How can a small protein settle against a surface where aromatic and aliphatic side chains lie right beside charged and polar ones? Covering any of them displaces water, and the binder has to offer something suitable in exchange. That is the problem posed by this mostly helical site on a MarR family winged helix-turn-helix transcriptional regulator from Faecalicatena. All structures and outcomes here come from computational prediction, not measurement, and real binding may differ.

Target sequence: MEKKEIPEWIRHMEMIESIRLFSNLYTQKTPKGAFCTAQEVDALFRIELGHGSLSPYELSRQMGVSKPLVSRLLESLTEKALVEKKASESDRRSYRLDLTVKGRETLESTYYYFIEPLERLEKKLGKDQCSELLRLIALANTKNDSKQD

Starting sequence of the 67-residue minibinder: NPLSNEELLRILERRLERLERRLRELNRRMEAGEEDPEELDAAFFNVVVQIMAVHFRMARVRREMAQ

Here is the predicted structure of the unmutated complex.
């Protein structure tokens, strides 16, 4: 029995749906109404890396942002109960930053929100096939000279 | 093994430096206020998550070297 040829527009519709399903399963977008902005998450991570020793000054230098911006970030993070201040052992006018338990949980959940689908993809395909998929995606994303036809 | 753990750490450190520079540039663009904040925030999340992943990988390699 001869195989009936599938109309091209149906094949293209199937491709569109496959791409949408893949995106839904394996990628995340920045969640609307996220509890923290990306700058706030960056600050949380740097405070965690400091292991309770990071000052607001060091935070501003690591982030490459102004001191007033860091002050606003820290006010927001403190109001959200994500960071706490600890007195310096030798300098009463300075303080160090540490994450609260909630702050650490927020940082971890943010990381897993973005990374977990990608870990599932690699587990499903294996490293070789995942690398080839990413290579093909990168090739498709390359900007060429115009394709006007 | 084609790469030693020391070579891998140096590669990860260079990648971290590039990501850190990109993050600082994104911060300057946000403070400038000339672009769509939602697009900048999405790009910022992408870079922050990559920085976190590099740090986790470096920590794992260092633990393996200590065994």
């Amino acid at each position: 029995m001869e195989k009936k040829e599938i109309p091209e527009w149906i094949r293209h519709m199937e491709m569109i749906e496959s791409i949408r399903l893949f995106s839904n399963l394996y990628t995340q977008k920045t969640p609307k109404g996220a509890f923290c902005t990306a700058q706030e998450v960056d600050a949380l991570f740097r405070i965690e890396l400091g292991h309770g020793s990071l000052s607001p000054y060091e935070l501003s230098r690591q982030m490459g942002v102004s001191k007033p911006l860091v002050s606003r970030l820290l006010e927001s993070l403190t109001e959200k109960a994500l960071v706490e201040k600890k007195a310096s052992e030798s300098d009463r006018r300075s303080y160090r930053l540490d994450l609260t338990v909630k702050g650490r949980e927020t940082l971890e959940s943010t990381y897993y929100y973005f990374i977990e689908p990608l870990e599932r993809l690699e587990k499903k395909l294996g490293k070789d096939q995942c690398s080839e998929l990413l290579r093909l995606i990168a090739l498709a994303n390359t900007k060429n000279d115009s394709k006007q036809d | 093994n084609p790469l030693s753990n020391e070579e891998l750490l140096r590669i990860l450190e260079r990648r971290l430096e590039r990501l850190e520079r990109r993050l600082r540039e994104l911060n300057r663009r946000m403070e400038a206020g000339e672009e769509d904040p939602e697009e900048l925030d999405a790009a910022f999340f992408n870079v922050v998550v990559q920085i976190m992943a590099v740090h986790f990988r470096m920590a794992r390699v260092r633990r393996e070297m200590a065994q």

The binder meets the target with two helices. Each variant is built on, and compared with, the best design so far, called the incumbent. Replacements always refer to the binder.

Q: How does V49K change affinity for the target?

A: It probably lowers it sharply. Binder V49, on the second helix, rests against the target's Y111, F114 and I115. With lysine there, no reliable bound arrangement emerges. The likely reason is that this hydrophobic cluster offers a buried positive charge no partner. The starting design remains the incumbent.

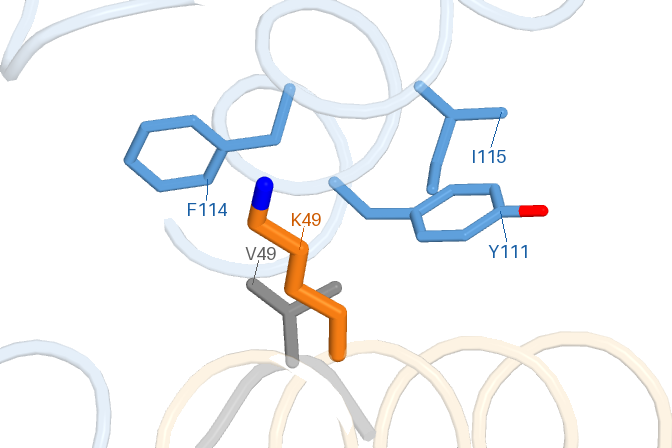
V49K beside target Y111, F114 and I115, with the old side chain gray, the new one orange and the target's residues blue. Each close-up shows one of several predicted models, with close polar atoms joined by dashes; the discussion ignores those that don't recur across predictions.

Q: What is the predicted effect of V48L on binding?

A: Positive. Binder position 48, also on the second helix, lies against target V41 and D42 both before and after the replacement. Since the partners are the same, the gain may come from leucine's extra carbon and longer reach filling the space more snugly. Leucine also tends to suit a helix better than valine does. V48L is carried forward.

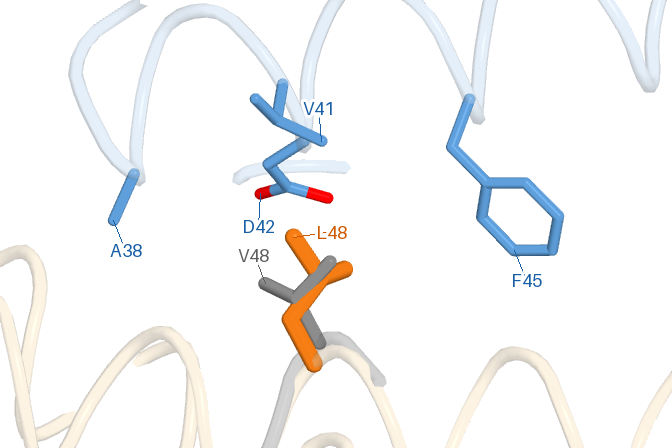
V48L with target A38, V41, D42 and F45.

Q: Suppose you are deciding whether to order E31R+F44H+I51L. Is it expected to bind better or worse than the incumbent?

A: Better; predicted binding improves. On the binder's first helix, E31 hydrogen-bonds to target S66 and touches L69, whereas R31 finds no lasting partner. On the second, H44 keeps the phenylalanine's contact with target A38 and Q39 and turns its contact with D42 into a hydrogen bond. L51 sits against target F45, which I51 only grazes, and binder F56 now reaches that ring too. The new bond and closer packing could each help, but the credit cannot be divided. All three replacements enter the incumbent.

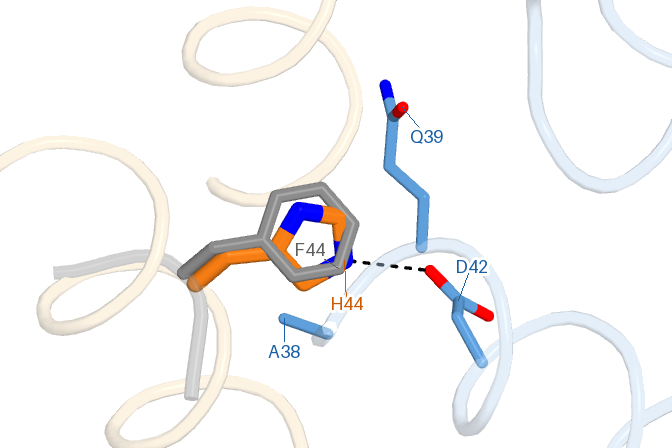
F44H with target A38, Q39 and D42.

Q: What does L48K+L51V+H55D do to affinity?

A: It probably lowers it a great deal, and the variant cannot be placed on the target with any certainty. In the incumbent, binder L48 covers target V41 and D42, L51 covers target F45, and H55 covers target F45 and L49. Putting two charges and a shorter side chain on this largely nonpolar stretch plausibly spoils the fit, although this variant alone cannot apportion the blame. The incumbent stays.

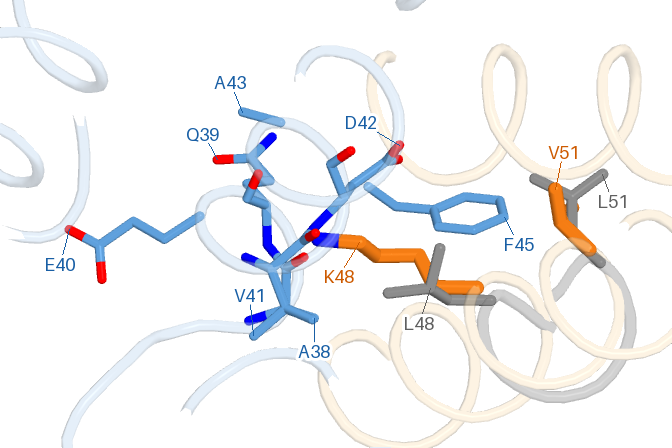
L48K and L51V, overlaid on the earlier design's pose, with target A38 through A43 and F45.

Q: Is the modelled effect of M52R positive, negative or neutral?

A: Strongly negative. Binder M52, on the second helix, nestles among target F45, L107 and Y111, and the arginine variant yields no dependable complex. Both side chains are long and flexible, but methionine sheds water easily, while arginine's charged tip is costly to bury. That difference probably explains the result, and M52 is retained.

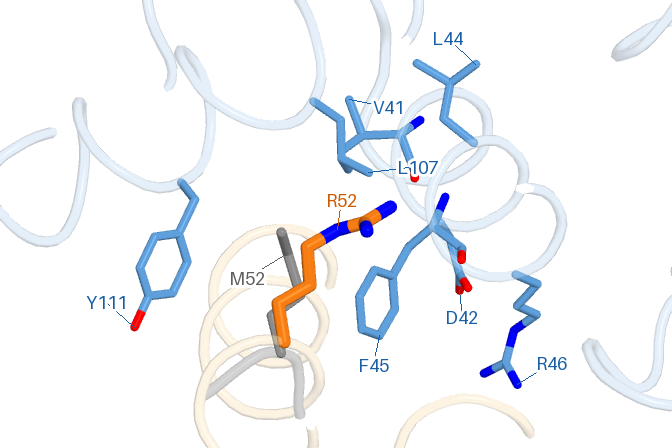
M52R, overlaid on the earlier design's pose, with target V41, D42, L44, F45, R46, L107 and Y111.

Q: Should A42T+V49I+L51Q bind better or worse than the incumbent?

A: Much worse; predicted binding drops steeply. Binder A42, on the second helix, brushes target T30, while T42 makes no consistent contact. I49 keeps the valine's partners, target Y111, F114 and I115. Q51 still lies against target F45, but binder F56 loses its hold on that ring. These modest shifts do not readily explain so large a loss. Crowding at 49 or a polar amide at 51 might contribute. None of the three is kept.

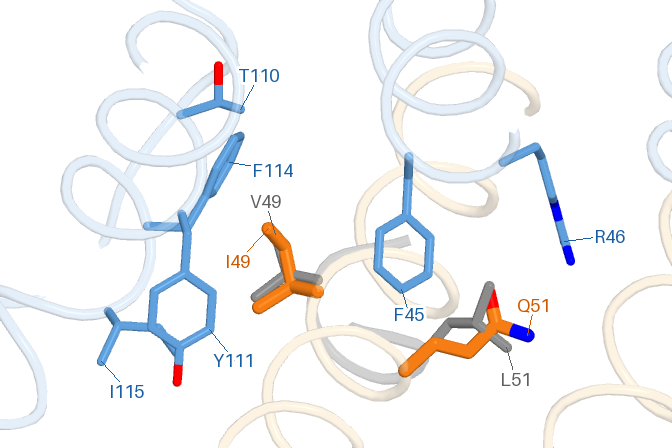
V49I and L51Q with target F45, R46, T110, Y111, F114 and I115.

Q: How does D41E change affinity for the target?

A: It probably lowers it. Binder D41, early in the second helix, hydrogen-bonds to the backbone of target A38. Glutamate keeps that bond and also presses against A38, so the contacts alone do not account for the decline. Perhaps the longer, more flexible side chain pays more to hold the same bond. D41 stays.

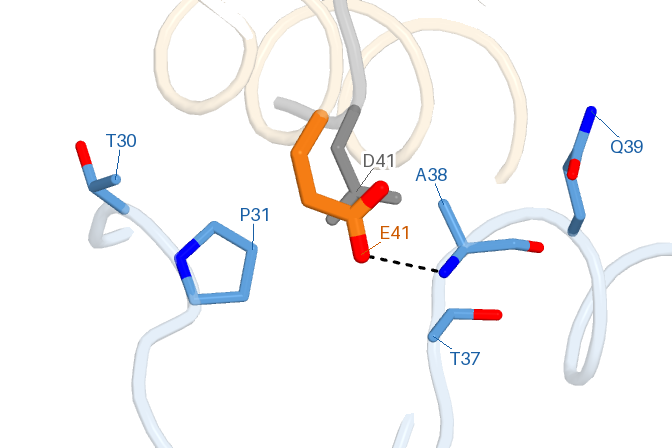
D41E with target T30, P31, T37, A38 and Q39.

Q: What effect is L23I+H44Y+L48A predicted to have?

A: Neutral. On the binder's first helix, position 23 skims target D42 and R46 with either residue, and isoleucine adds a faint touch on M63. Y44 keeps the histidine's contacts with target A38 and Q39 and its hydrogen bond to D42, and also lies against D42. A48 loses the leucine's hold on target V41 and D42. A gain and a loss may be cancelling, or each change may matter little. The incumbent is unchanged.

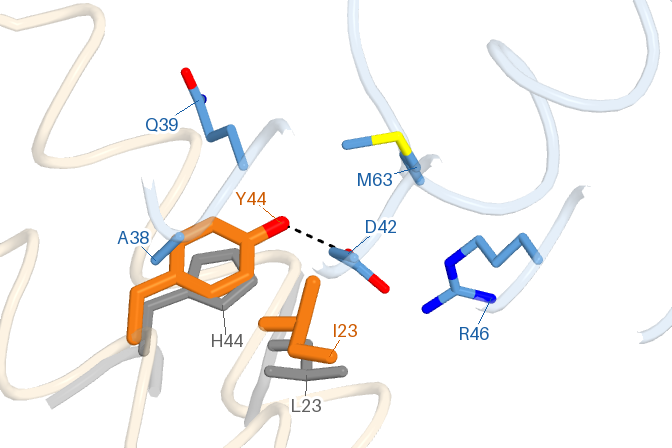
H44Y and L23I with target A38, Q39, D42, R46 and M63.

Q: Before ordering R24Q+D41M+A42L, would you expect it to bind better or worse than the incumbent?

A: Far worse, according to the prediction. On the first helix, binder R24 hydrogen-bonds to the backbone of target R61; Q24 bonds to that of Q62 instead and lies against M63 and G64. M41 gives up the aspartate's bond to target A38 and only grazes A38 and T30. L42 reaches target K29 and F114, beyond alanine's light touch on T30.

Elsewhere, binder L23 and N27 gain contacts with target D42, but binder F45 loses target T37 and binder F56 loses target F45. The binder appears to shift, and its new contacts do not compensate. No single replacement can be blamed, and none is adopted.

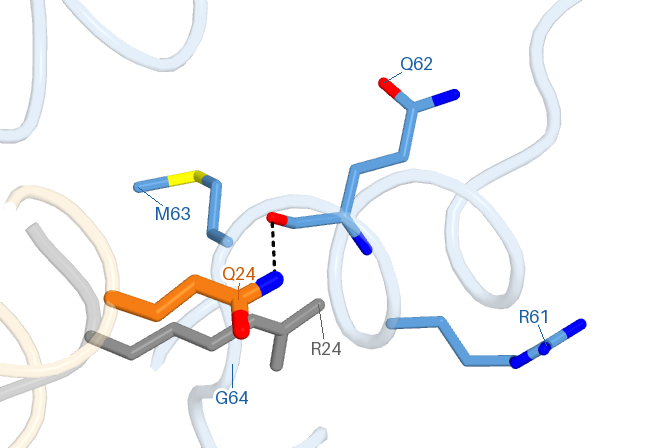
R24Q with target R61, Q62, M63 and G64.

Q: How does H44Y by itself change affinity?

A: It probably raises it. Like histidine, binder Y44 touches target A38 and Q39 and hydrogen-bonds to D42, but it also packs against D42. Tyrosine seems to combine the broad ring of the original phenylalanine with a donor for the target's carboxylate. The result implies that L23I and L48A together offset this benefit earlier, plausibly through the packing lost at 48. H44Y joins the incumbent.

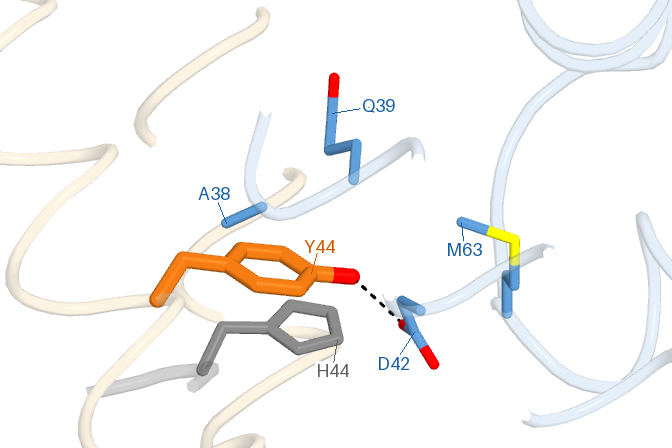
H44Y with target A38, Q39, D42 and M63.

Q: What is the expected effect of L48K alone?

A: Negative, and heavily so. Binder L48 lies on target V41 and D42, and with lysine no trustworthy binding pose is found. One might imagine a salt bridge to D42, but the position also covers the nonpolar V41, where a charge is probably unwelcome. This replacement could suffice to explain the result for L48K+L51V+H55D, leaving the other two unjudged. L48 remains.

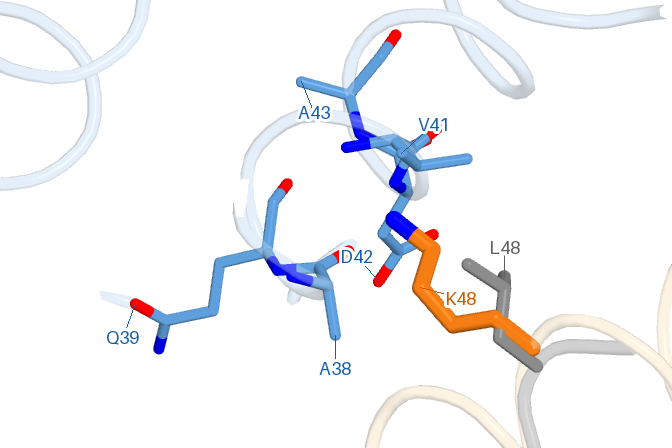
L48K, overlaid on the earlier design's pose, with target A38, Q39, V41, D42 and A43.

Q: Is R18Q predicted to bind better or worse than the incumbent?

A: Neither; it is about the same. Binder R18, on the first helix, has only a glancing encounter with D149 at the target's C-terminus, and glutamine has no persistent contact. Opposite charges that scarcely meet, probably surrounded by water, seem to be worth little. The incumbent keeps R18.

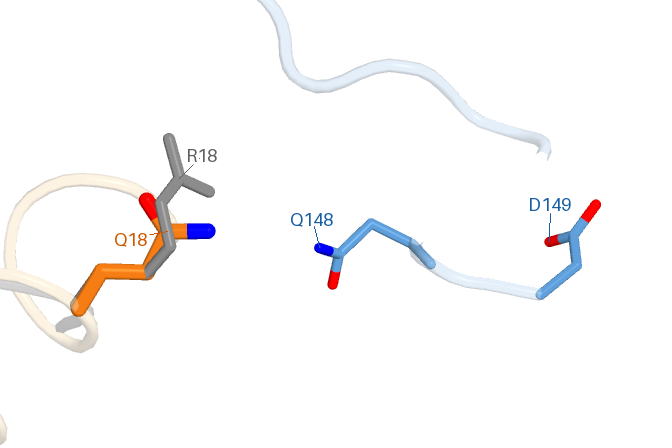
R18Q with target Q148 and D149.

Q: What does F45V do to affinity for the target?

A: It probably lowers it severely. The binder's own F45, on the second helix, spreads across target T30, T37, A38, V41, T110 and F114. Valine reaches only A38 and F114. Being hydrophobic is apparently not enough here, and the ring's size is likely needed to fill the pocket. Phenylalanine stays.

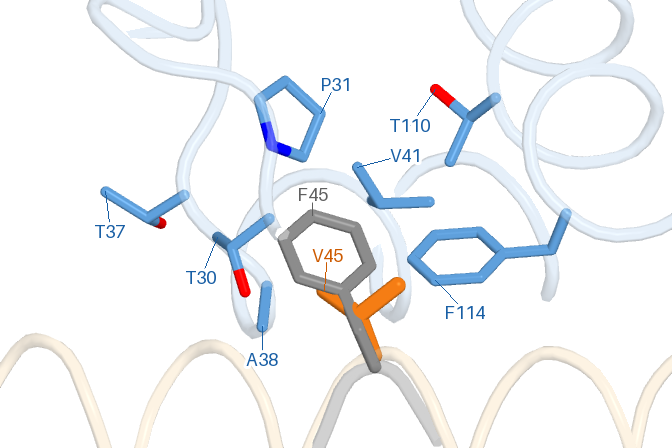
Binder F45V with target T30, P31, T37, A38, V41, T110 and F114.

Q: What is the computed effect of R18T?

A: Neutral. Threonine gives up binder R18's fleeting contact with target D149 and forms no stable one of its own. Glutamine and threonine differ in length and branching yet fare alike, which suggests that this position lies outside the working interface. The incumbent stands.

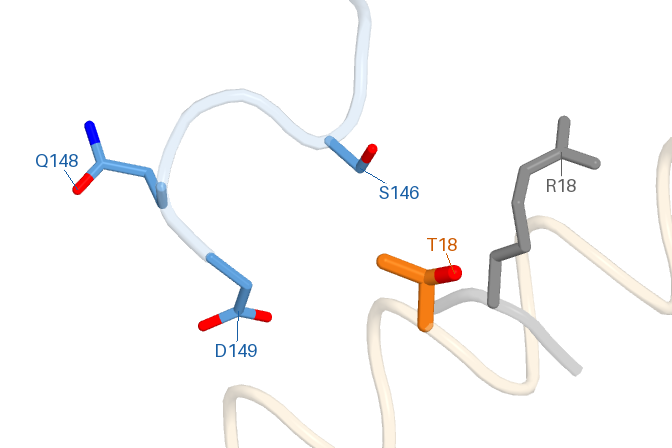
R18T with target S146, Q148 and D149.

Q: If you ordered E20S, should you expect it to bind better or worse than the incumbent?

A: Worse; predicted binding drops. Binder E20, on the first helix, forms a salt bridge with target R46. Serine is short and uncharged and makes no lasting contact. Unlike the loose pairing at position 18, this charge pair appears to contribute, so E20 is retained.

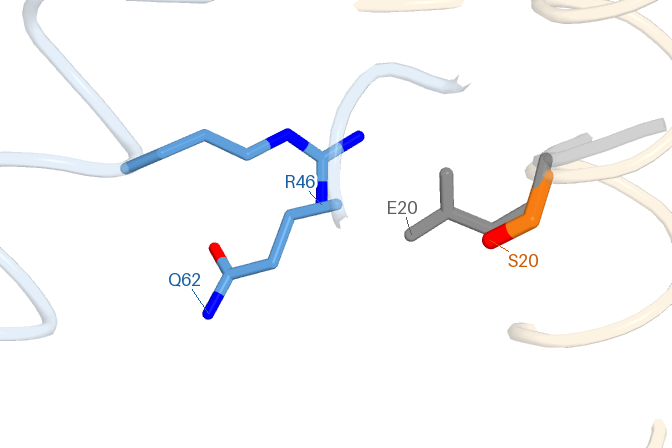
E20S with target R46 and Q62.

Q: How does R18L+E20N+Y44W change affinity for the target?

A: It probably lowers it. Binder L18 loses arginine's slight touch on target D149. N20 reaches target R46 with a hydrogen bond in place of the salt bridge. W44 keeps target A38, Q39 and the bond to D42, but no longer packs against D42. Binder N27 also loses its hydrogen bonds to target Q39 and the M63 backbone, and binder L51 slips off target F45. The missing charge at 20 would agree with E20S, and the bulky tryptophan may displace its neighbors, but the causes cannot be separated. The variant is set aside.

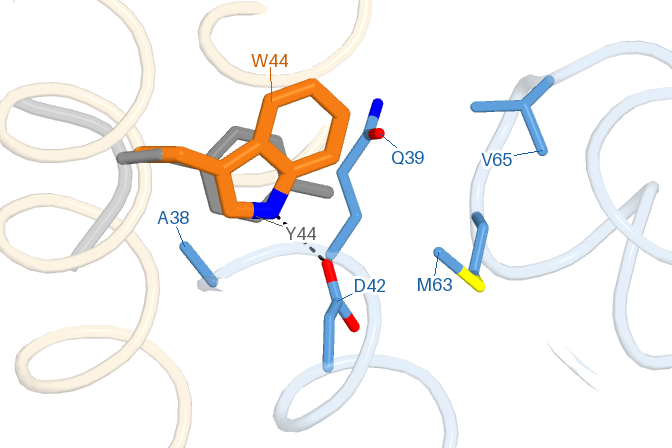
Y44W with target A38, Q39, D42, M63 and V65.

The best design overall is the start with E31R+F44Y+V48L+I51L. It is predicted to bind far better than the starting design, and its interface is modelled with confidence.

Final sequence: NPLSNEELLRILERRLERLERRLRELNRRMRAGEEDPEELDAAYFNVLVQLMAVHFRMARVRREMAQ

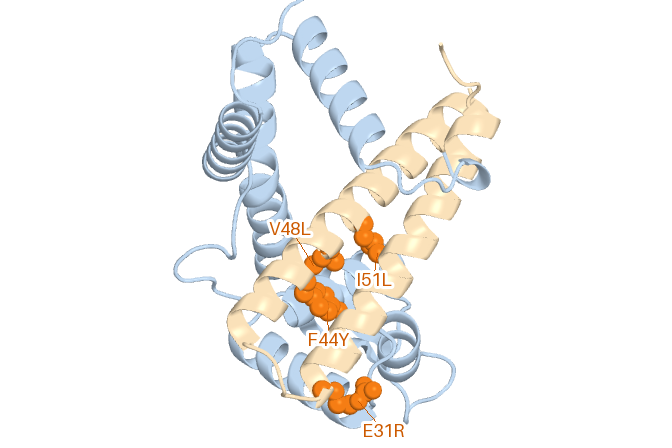
The whole final complex, with the target pale blue, the binder pale orange and the side chains that differ from the start as orange spheres.

For this target, the predictions favor a nonpolar face on the binder's second helix. It carries a large ring at 45 for the pocket between target T30 and F114, leucine at 48 over target V41 and D42, valine at 49 against target Y111, F114 and I115, and methionine at 52 among target F45, L107 and Y111. Binder L51, H55 and F56 gather around target F45, though their individual worth is untested.

Alongside that face, the predictions favor well-matched polar partners: tyrosine at binder 44 for target D42, the short aspartate at 41 for the target A38 backbone, and glutamate at 20 for target R46. Binder position 18 looks tolerant, and the contacts of binder E31 appear dispensable. The changes to avoid, on these predictions, are a positive charge at binder 48, 49 or 52, a small side chain at 45, a longer acid at 41 and loss of the salt bridge at 20.